# Mutating a minibinder against a Sel1 repeat protein

Our target is a Sel1 repeat family protein from Burkholderiaceae: MALDDNIDAVRDLQDSGNHAARLLGYLNIGVLPSRENIAQAQQWLNRATDKLEPVLKEAEADRASQRFQPGPRG

Our starting minibinder is: MSPEEFDRLIEDGVRFARRLKRAGRPLSNREVMELTKTALGIVDESLKTMKERIPGSRRDRKIKEFLELFAALL

Structure prediction before any mutation:
């Protein structure tokens, strides 16, 4: 199981989110964030997305397959 | 992106963040991912269009609203 990889991906996601909020705050007061700070936040998001999206899509596909079973799931 | 697409990105983000705030529960990983994608998209487009930014505009106020919601949700 890739549980440790998921923990790292969640941390990358949280780091990206916190950094994105900081960058928005700079823009809100008229301070230009550096391109390097934007790229770093984007890299964290991309890494997290690459790791998490397949896992999330697999779980959604499993639920859709189970939902095809007789009887609705609420 | 077009100005209409940018405004839609912001508005959809605000609407989604408002819904999450009203729910009051911890965010799922997919929800954090979606908010962060929106935040970085806003940062990126805002930087590209910074010279055209009008302080106090409807767009500017919506970006501020998204920032406040996003920061509160994290």
């Amino acid at each position: 199981m890739a549980l440790d990889d998921n923990i790292d991906a969640v941390r990358d996601l949280q780091d990206s989110g916190n950094h994105a909020a900081r960058l928005l705050g700079y823009l809100n007061i008229g301070v230009l964030p550096s391109r390097e700070n934007i790229a770093q936040a984007q890299q964290w998001l991309n890494r997290a997305t690459d790791k998490l999206e397949p896992v999330l899509k697999e779980a959604e596909a499993d639920r859709a397959s189970q939902r095809f079973q007789p009887g609705p799931r609420g | 992106m077009s100005p209409e697409e940018f405004d839609r990105l912001i508005e959809d983000g605000v609407r989604f963040a408002r819904r999450l705030k009203r729910a009051g529960r911890p965010l799922s990983n997919r929800e954090v991912m979606e908010l962060t994608k929106t935040a970085l998209g806003i940062v990126d487009e805002s930087l590209k269009t910074m010279k055209e930014r009008i302080p106090g505009s409807r767009r500017d106020r919506k970006i501020k609203e998204f920032l406040e919601l996003f920061a509160a949700l994290l």

Every structure and binding effect here, however plausible, is a computed prediction rather than a measurement.

## Valine 43 to proline

The starting design is our template, the best sequence so far, and this candidate mutates its valine 43 to proline. Val43 sits in the binder's second helix, against the target's Leu23, Leu24, Leu27 and Ile38.

The mutation appears highly detrimental to predicted binding, and no reliable complex emerges. Proline cannot donate a backbone hydrogen bond, so it probably distorts the helix beside this hydrophobic patch.

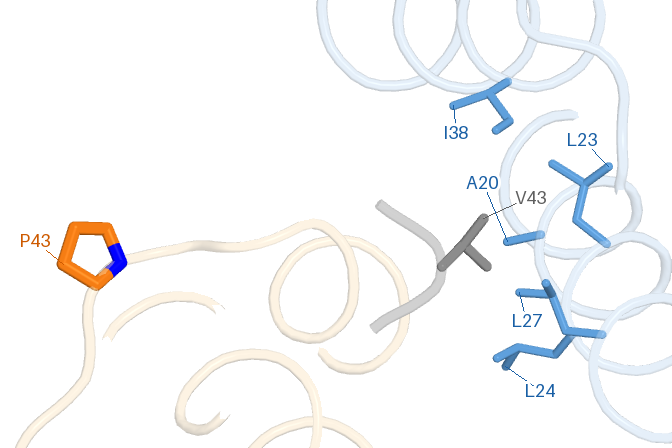
Valine 43 to proline, overlaid on the template's pose, with the old side chain gray, the new one orange, and target residues including Leu23, Leu24 and Ile38 blue. Here and below, any dashes link polar atoms that lie close in one sampled model; some don't hold up in repeat predictions, and the text doesn't count them.

## Leucine 74 to aspartate

Now take leucine 74 to aspartate. The binder's terminal Leu74 rests on the target's Gly17 and Asn18.

This candidate's engagement with the target is predicted to fade, and its placement becomes uncertain. Even at the chain's end, a charged group may be a poor substitute for nonpolar cover.

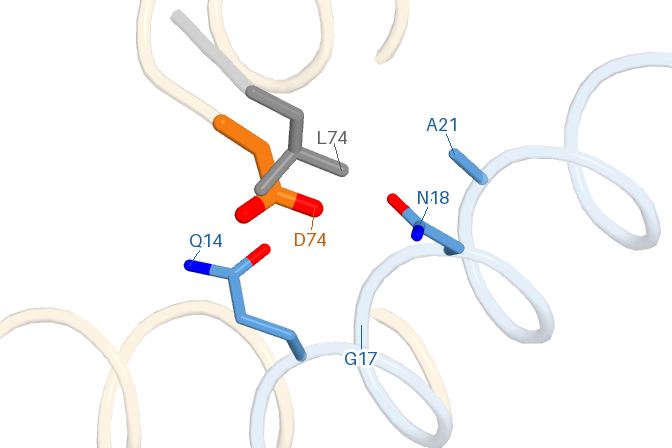
Leucine 74 to aspartate, with the target's Gly17 and Asn18.

## Leucine 40 to alanine, leucine 74 to phenylalanine

Here leucine 40 to alanine comes with leucine 74 to phenylalanine. The binder's Leu40, in helix two, nestles among the target's Ala20, Ala41, Gln42 and Leu45, while Leu74 covers the target's Gly17 and Asn18.

Modelled binding is severely impaired, with no dependable arrangement to inspect. Alanine could leave a cavity mid-interface, though we cannot separate its effect from the phenylalanine's.

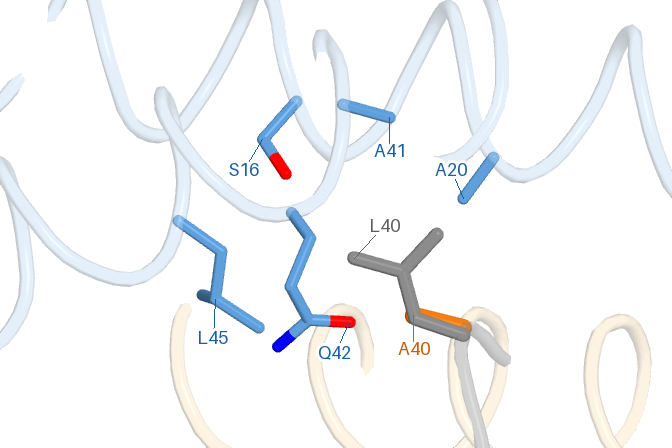
Leucine 40 to alanine, overlaid on the template's pose, with the target's Ala20, Ala41, Gln42 and Leu45.

## Alanine 39 to phenylalanine, phenylalanine 70 to isoleucine

This candidate pairs alanine 39 to phenylalanine with phenylalanine 70 to isoleucine. The binder's Ala39 only grazes the target's Ala20 and Leu24. Phe70, in the binder's third helix, lies across the target's Gly17, Ala20 and Ala21.

The binder is expected to bind far more loosely, and its position is unresolved. Crowding at 39, losing the flat ring at 70, or both could be responsible.

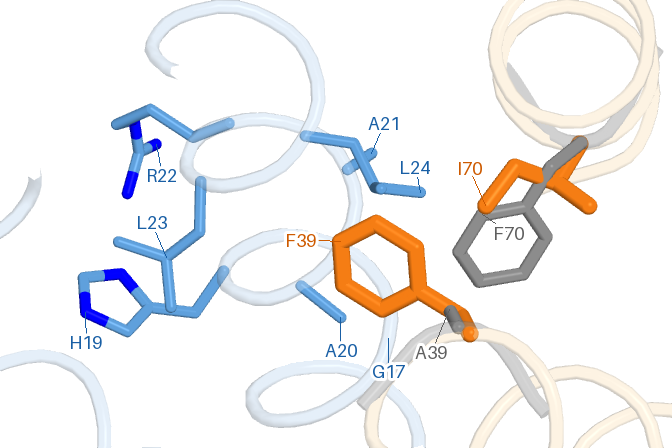
Alanine 39 to phenylalanine and phenylalanine 70 to isoleucine, overlaid on the template's pose, with the target's Gly17, Ala20, Ala21 and Leu24.

## Valine 32 to glutamate

Consider valine 32 to glutamate. Early in helix two, the binder's Val32 touches the target's Leu13.

The mutation appears very damaging to computed binding and yields no trustworthy complex. A carboxylate against leucine would presumably shed water without gaining a polar partner.

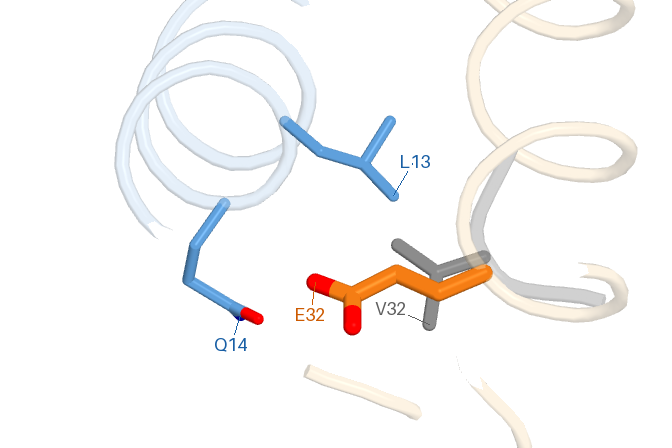
Valine 32 to glutamate, overlaid on the template's pose, with the target's Leu13 and Gln14.

## Phenylalanine 70 to tyrosine

Phenylalanine 70 to tyrosine adds a hydroxyl to the binder ring that covers the target's Gly17, Ala20 and Ala21.

Predicted engagement weakens, and the docking becomes doubtful. Such small target residues let a ring approach the backbone closely, perhaps leaving little room or water for a hydroxyl.

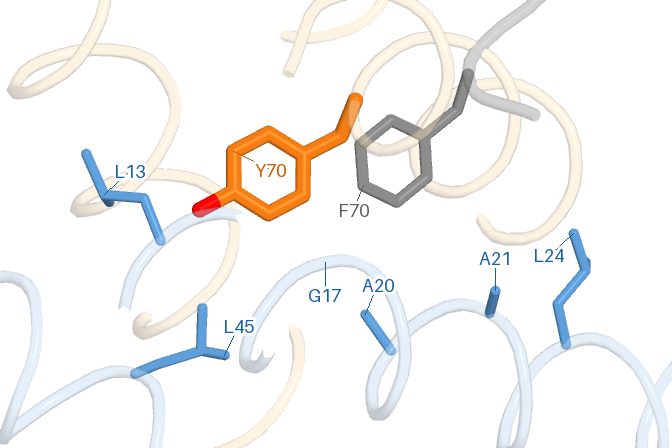
Phenylalanine 70 to tyrosine, with the target's Gly17, Ala20 and Ala21.

## Valine 43 to leucine

Still on the starting template, we have valine 43 to leucine. Recall that this valine meets the target's Leu23, Leu24, Leu27 and Ile38.

Binding is predicted to improve, and this candidate becomes the template. Leucine keeps the target's Leu23, Leu24 and Ile38, and trades Leu27 for Ala20. Its longer reach plausibly fills the patch better, and it also suits a helix better than valine does.

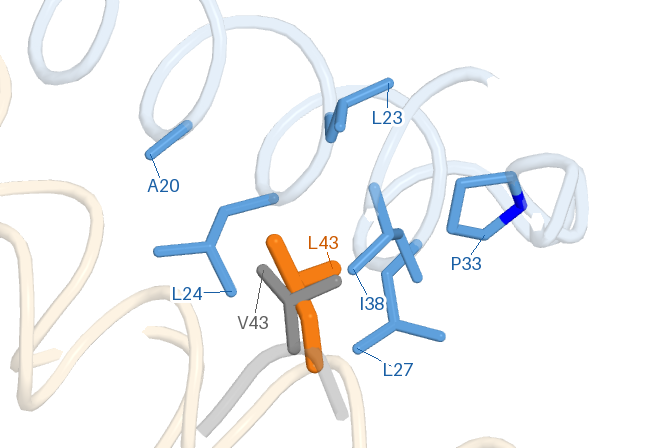
Valine 43 to leucine, with the target's Ala20, Leu23, Leu24 and Ile38.

## Leucine 43 to tryptophan, phenylalanine 70 to glycine

Next come leucine 43 to tryptophan and phenylalanine 70 to glycine. The leucine contacts the target's Ala20, Leu23, Leu24 and Ile38, and the phenylalanine its Gly17, Ala20 and Ala21.

After these mutations, the binder is predicted to hold much more loosely, with no credible bound structure. Tryptophan may be too bulky, while glycine removes the ring and could loosen helix three.

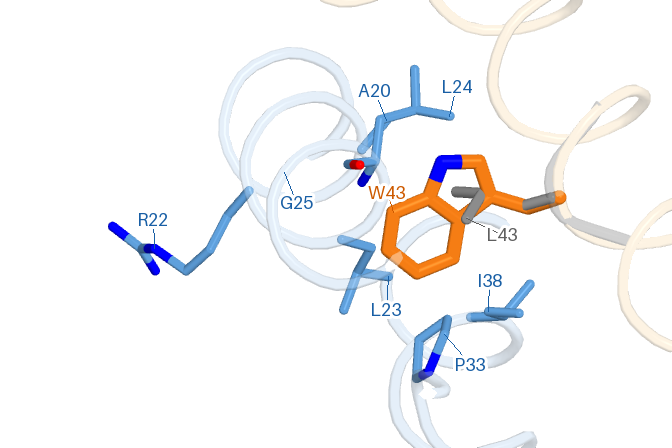
Leucine 43 to tryptophan, overlaid on the template's pose, with the target's Leu23, Leu24 and Ile38.

## Threonine 36 to glutamine, serine 46 to tyrosine

Threonine 36 to glutamine and serine 46 to tyrosine both alter the binder's second helix. The threonine fits against the target's Ser16, Gly17 and Leu45, and the serine against its Leu27.

The pair appears strongly detrimental to modelled binding, leaving no contacts we can trust. Both mutations enlarge a small side chain, so either might prop the helices apart.

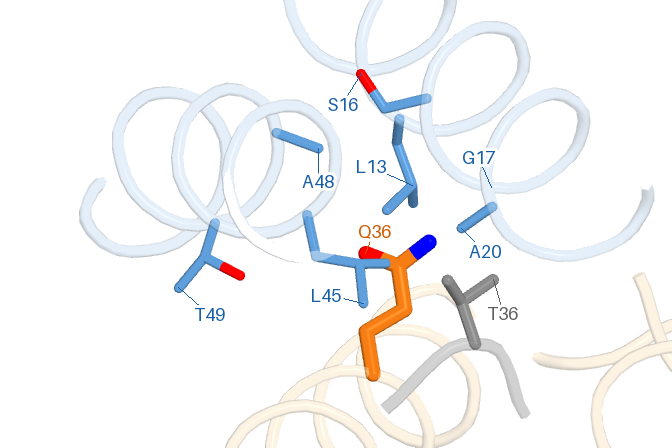
Threonine 36 to glutamine, with the target's Ser16, Gly17 and Leu45.

## Leucine 43 to threonine, phenylalanine 70 to valine

This candidate combines leucine 43 to threonine with phenylalanine 70 to valine. Again, the leucine occupies the patch around the target's Leu23 and Ile38, and the ring covers its Gly17, Ala20 and Ala21.

Computed engagement fades sharply, and no convincing pose remains. Both replacements are smaller and branch near the backbone, so lost hydrophobic packing at either site is a reasonable guess.

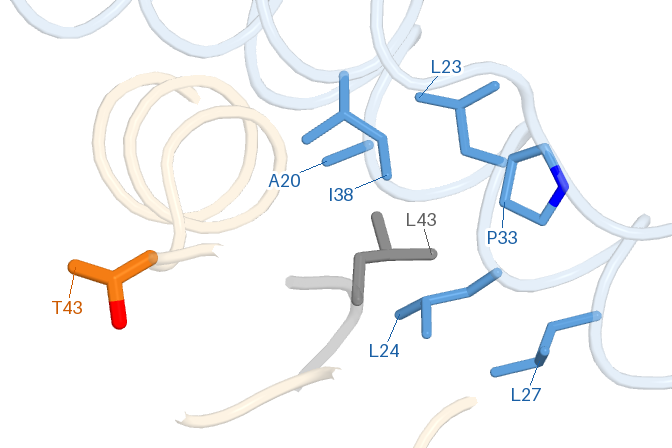
Leucine 43 to threonine, overlaid on the template's pose, with the target's Leu23, Leu24 and Ile38.

## Alanine 39 to isoleucine, phenylalanine 66 to proline

Alanine 39 to isoleucine and phenylalanine 66 to proline converge on the target's Leu24. The binder's Ala39 brushes it, and Phe66 leans on it from helix three.

Predicted binding is impaired. Ile39 now meets that leucine, but Pro66 has no lasting contact. The binder's Ser46 and Met50 disengage, and its Arg53 loses a hydrogen bond to the backbone of the target's Leu27. New contacts with the target's Leu45 and Leu32 apparently cannot compensate. Proline may disturb helix three and shift the fit.

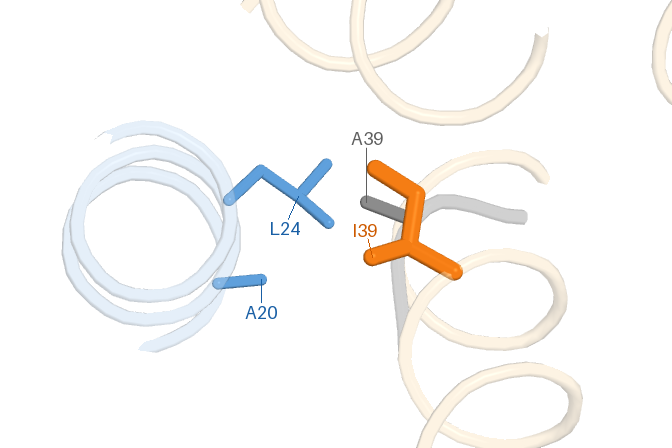
Alanine 39 to isoleucine, with the target's Ala20 and Leu24.

## Threonine 36 to leucine

Now we take threonine 36 to leucine alone, where the binder faces the target's Ser16, Gly17 and Leu45.

The binder is expected to attach far more weakly and cannot be placed reliably. Together with the glutamine candidate, this suggests a space too tight for longer side chains, polar or not.

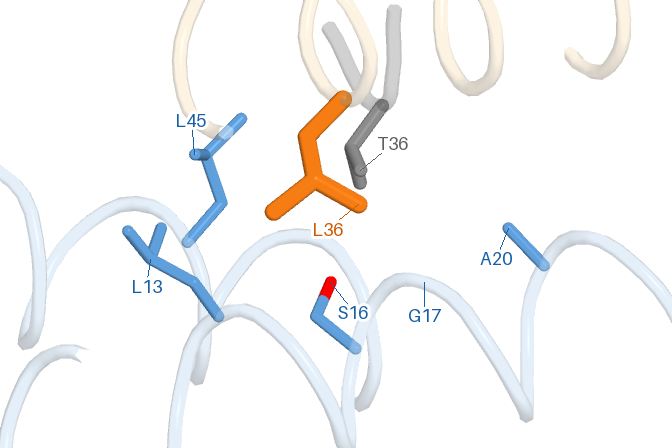
Threonine 36 to leucine, with the target's Ser16, Gly17 and Leu45.

## Asparagine 29 to isoleucine, lysine 37 to arginine

Here we have asparagine 29 to isoleucine and lysine 37 to arginine, both in the binder's second helix. The asparagine touches the target's Leu13, and the lysine just skims its Leu45.

The pair appears highly beneficial to predicted binding, and both mutations enter the template. The isoleucine settles against the target's Leu56. The arginine lies along the target's Leu45 and hydrogen bonds to Asn46 and Thr49, while the binder's Leu43 picks up the target's Pro33. Nonpolar packing and new hydrogen bonds may both help, but we cannot divide the credit.

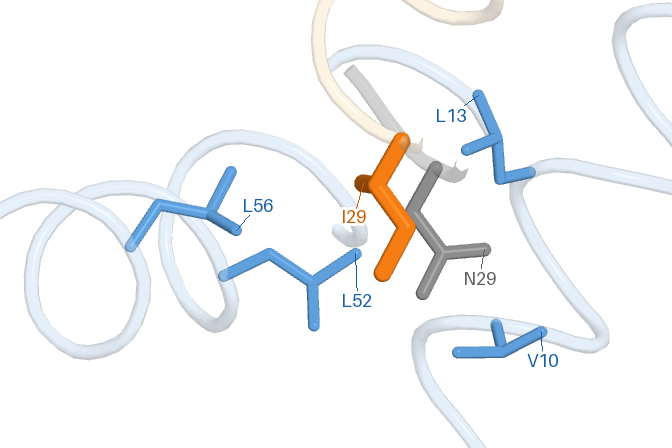
Asparagine 29 to isoleucine, with the target's Leu13, Leu52 and Leu56.

## Leucine 43 to tyrosine, leucine 67 to threonine

This candidate carries leucine 43 to tyrosine and leucine 67 to threonine. The binder's Leu43 now contacts the target's Ala20, Leu23, Leu24, Pro33 and Ile38. Leu67, in the binder's third helix, meets the target's Ala21, Leu24 and Asn28.

Modelled engagement declines. The tyrosine exchanges the target's Ala20 for Leu27, and the threonine gives up the target's Ala21 but hydrogen bonds to Asn28. Extra contacts also form with the target's Pro33 and Ile38, so the contacts alone do not explain the decline.

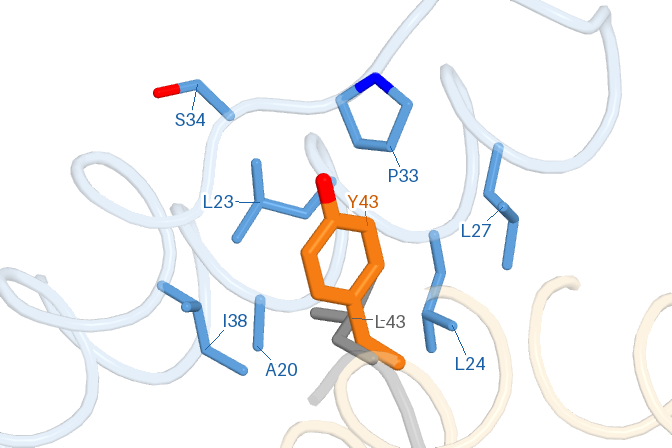
Leucine 43 to tyrosine, with the target's Leu23, Leu27, Pro33 and Ile38.

## Serine 28 to threonine, leucine 67 to serine

Next are serine 28 to threonine and leucine 67 to serine. The binder's Ser28 lies in a loop without persistent target contact, and Leu67 touches the target's Ala21, Leu24 and Asn28.

Computed binding is improved, and the template takes both mutations. The binder's Thr28 still makes no stable contact, while Ser67 touches the target's Leu24 and hydrogen bonds to its Asn28. That bond may help, but threonine made it too in the previous, weaker candidate. Perhaps the tyrosine was the burden there, or the loop mutation helps indirectly here.

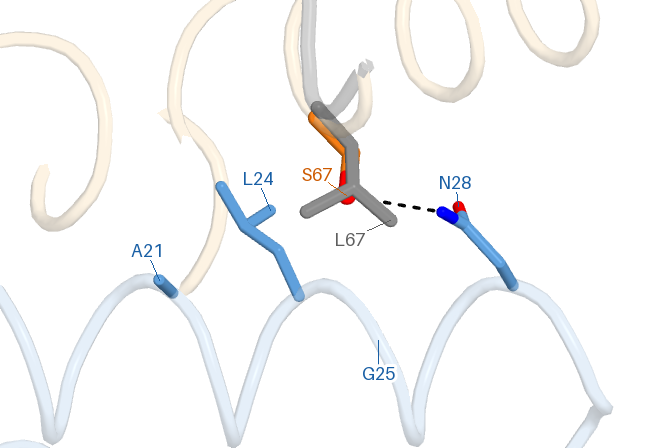
Leucine 67 to serine, with the target's Leu24 and Asn28.

## Leucine 47 to methionine, phenylalanine 66 to valine

Consider leucine 47 to methionine with phenylalanine 66 to valine. The binder's Leu47, in helix two, sits against the target's Leu32, Arg35 and Ile38, and Phe66 against the target's Leu24.

The binder is predicted to bind much more loosely, so the template stands. Methionine swaps the target's Leu32 for Pro33, and valine has no consistent contact. Helix two gains packing on the target's Leu24 and Leu27, but the binder's Arg37 loses the target's Leu45 and Thr49, and Phe70 loses the target's Gly17. Either mutation may have shifted the wider interface.

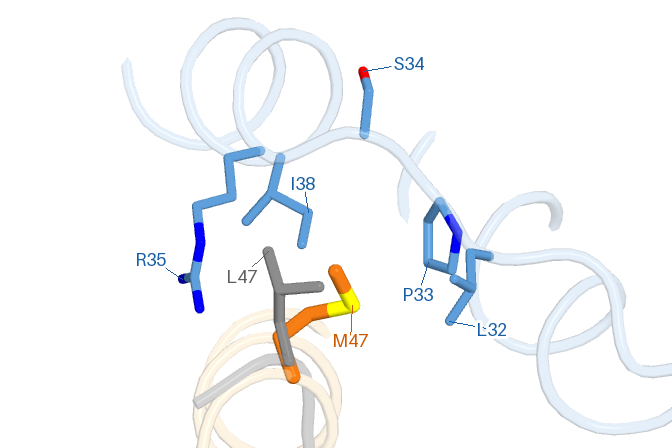
Leucine 47 to methionine, with the target's Leu32, Pro33, Arg35 and Ile38.

## What this target wants

Our best design carries serine 28 to threonine, asparagine 29 to isoleucine, lysine 37 to arginine, valine 43 to leucine and leucine 67 to serine. It ranks far above the start in predicted binding, with a confidently modelled interface.

Its sequence is: MSPEEFDRLIEDGVRFARRLKRAGRPLTIREVMELTRTALGILDESLKTMKERIPGSRRDRKIKEFSELFAALL

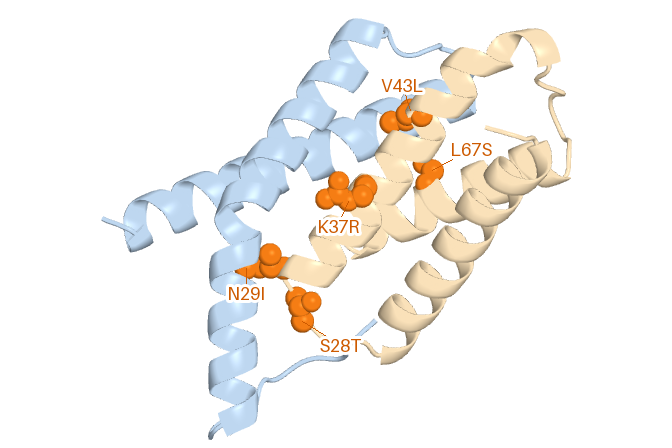
The whole final complex, with the target pale blue, the binder pale orange, and side chains that differ from the start as orange spheres.

The predictions favor a mostly hydrophobic face on the binder's second helix: Val32 against the target's Leu13, Leu40 beside the target's Ala20 and Leu45, and leucine rather than valine at 43. Position 36 seems to need a compact residue such as threonine. From helix three, they favor phenylalanine at 70 over the target's Gly17, Ala20 and Ala21, and probably at 66 against its Leu24, with leucine ending the chain at 74.

Polar groups appear most useful where they have partners. The binder's Arg30 forms salt bridges with the target's Glu53 and Glu60, and the binder's Arg37, Arg53 and Ser67 hydrogen bond to the target's Thr49, Leu27 backbone and Asn28, respectively. Support for the binder's Ile29 with Arg37, and Thr28 with Ser67, comes only in pairs.

The predictions disfavor proline in the interface helices, acidic residues at 32 and 74, longer side chains at 36, and even an added hydroxyl at 70. On the weaker evidence of paired mutations, they also discourage shrinking the binder's Leu40 or putting a large aromatic ring at 43.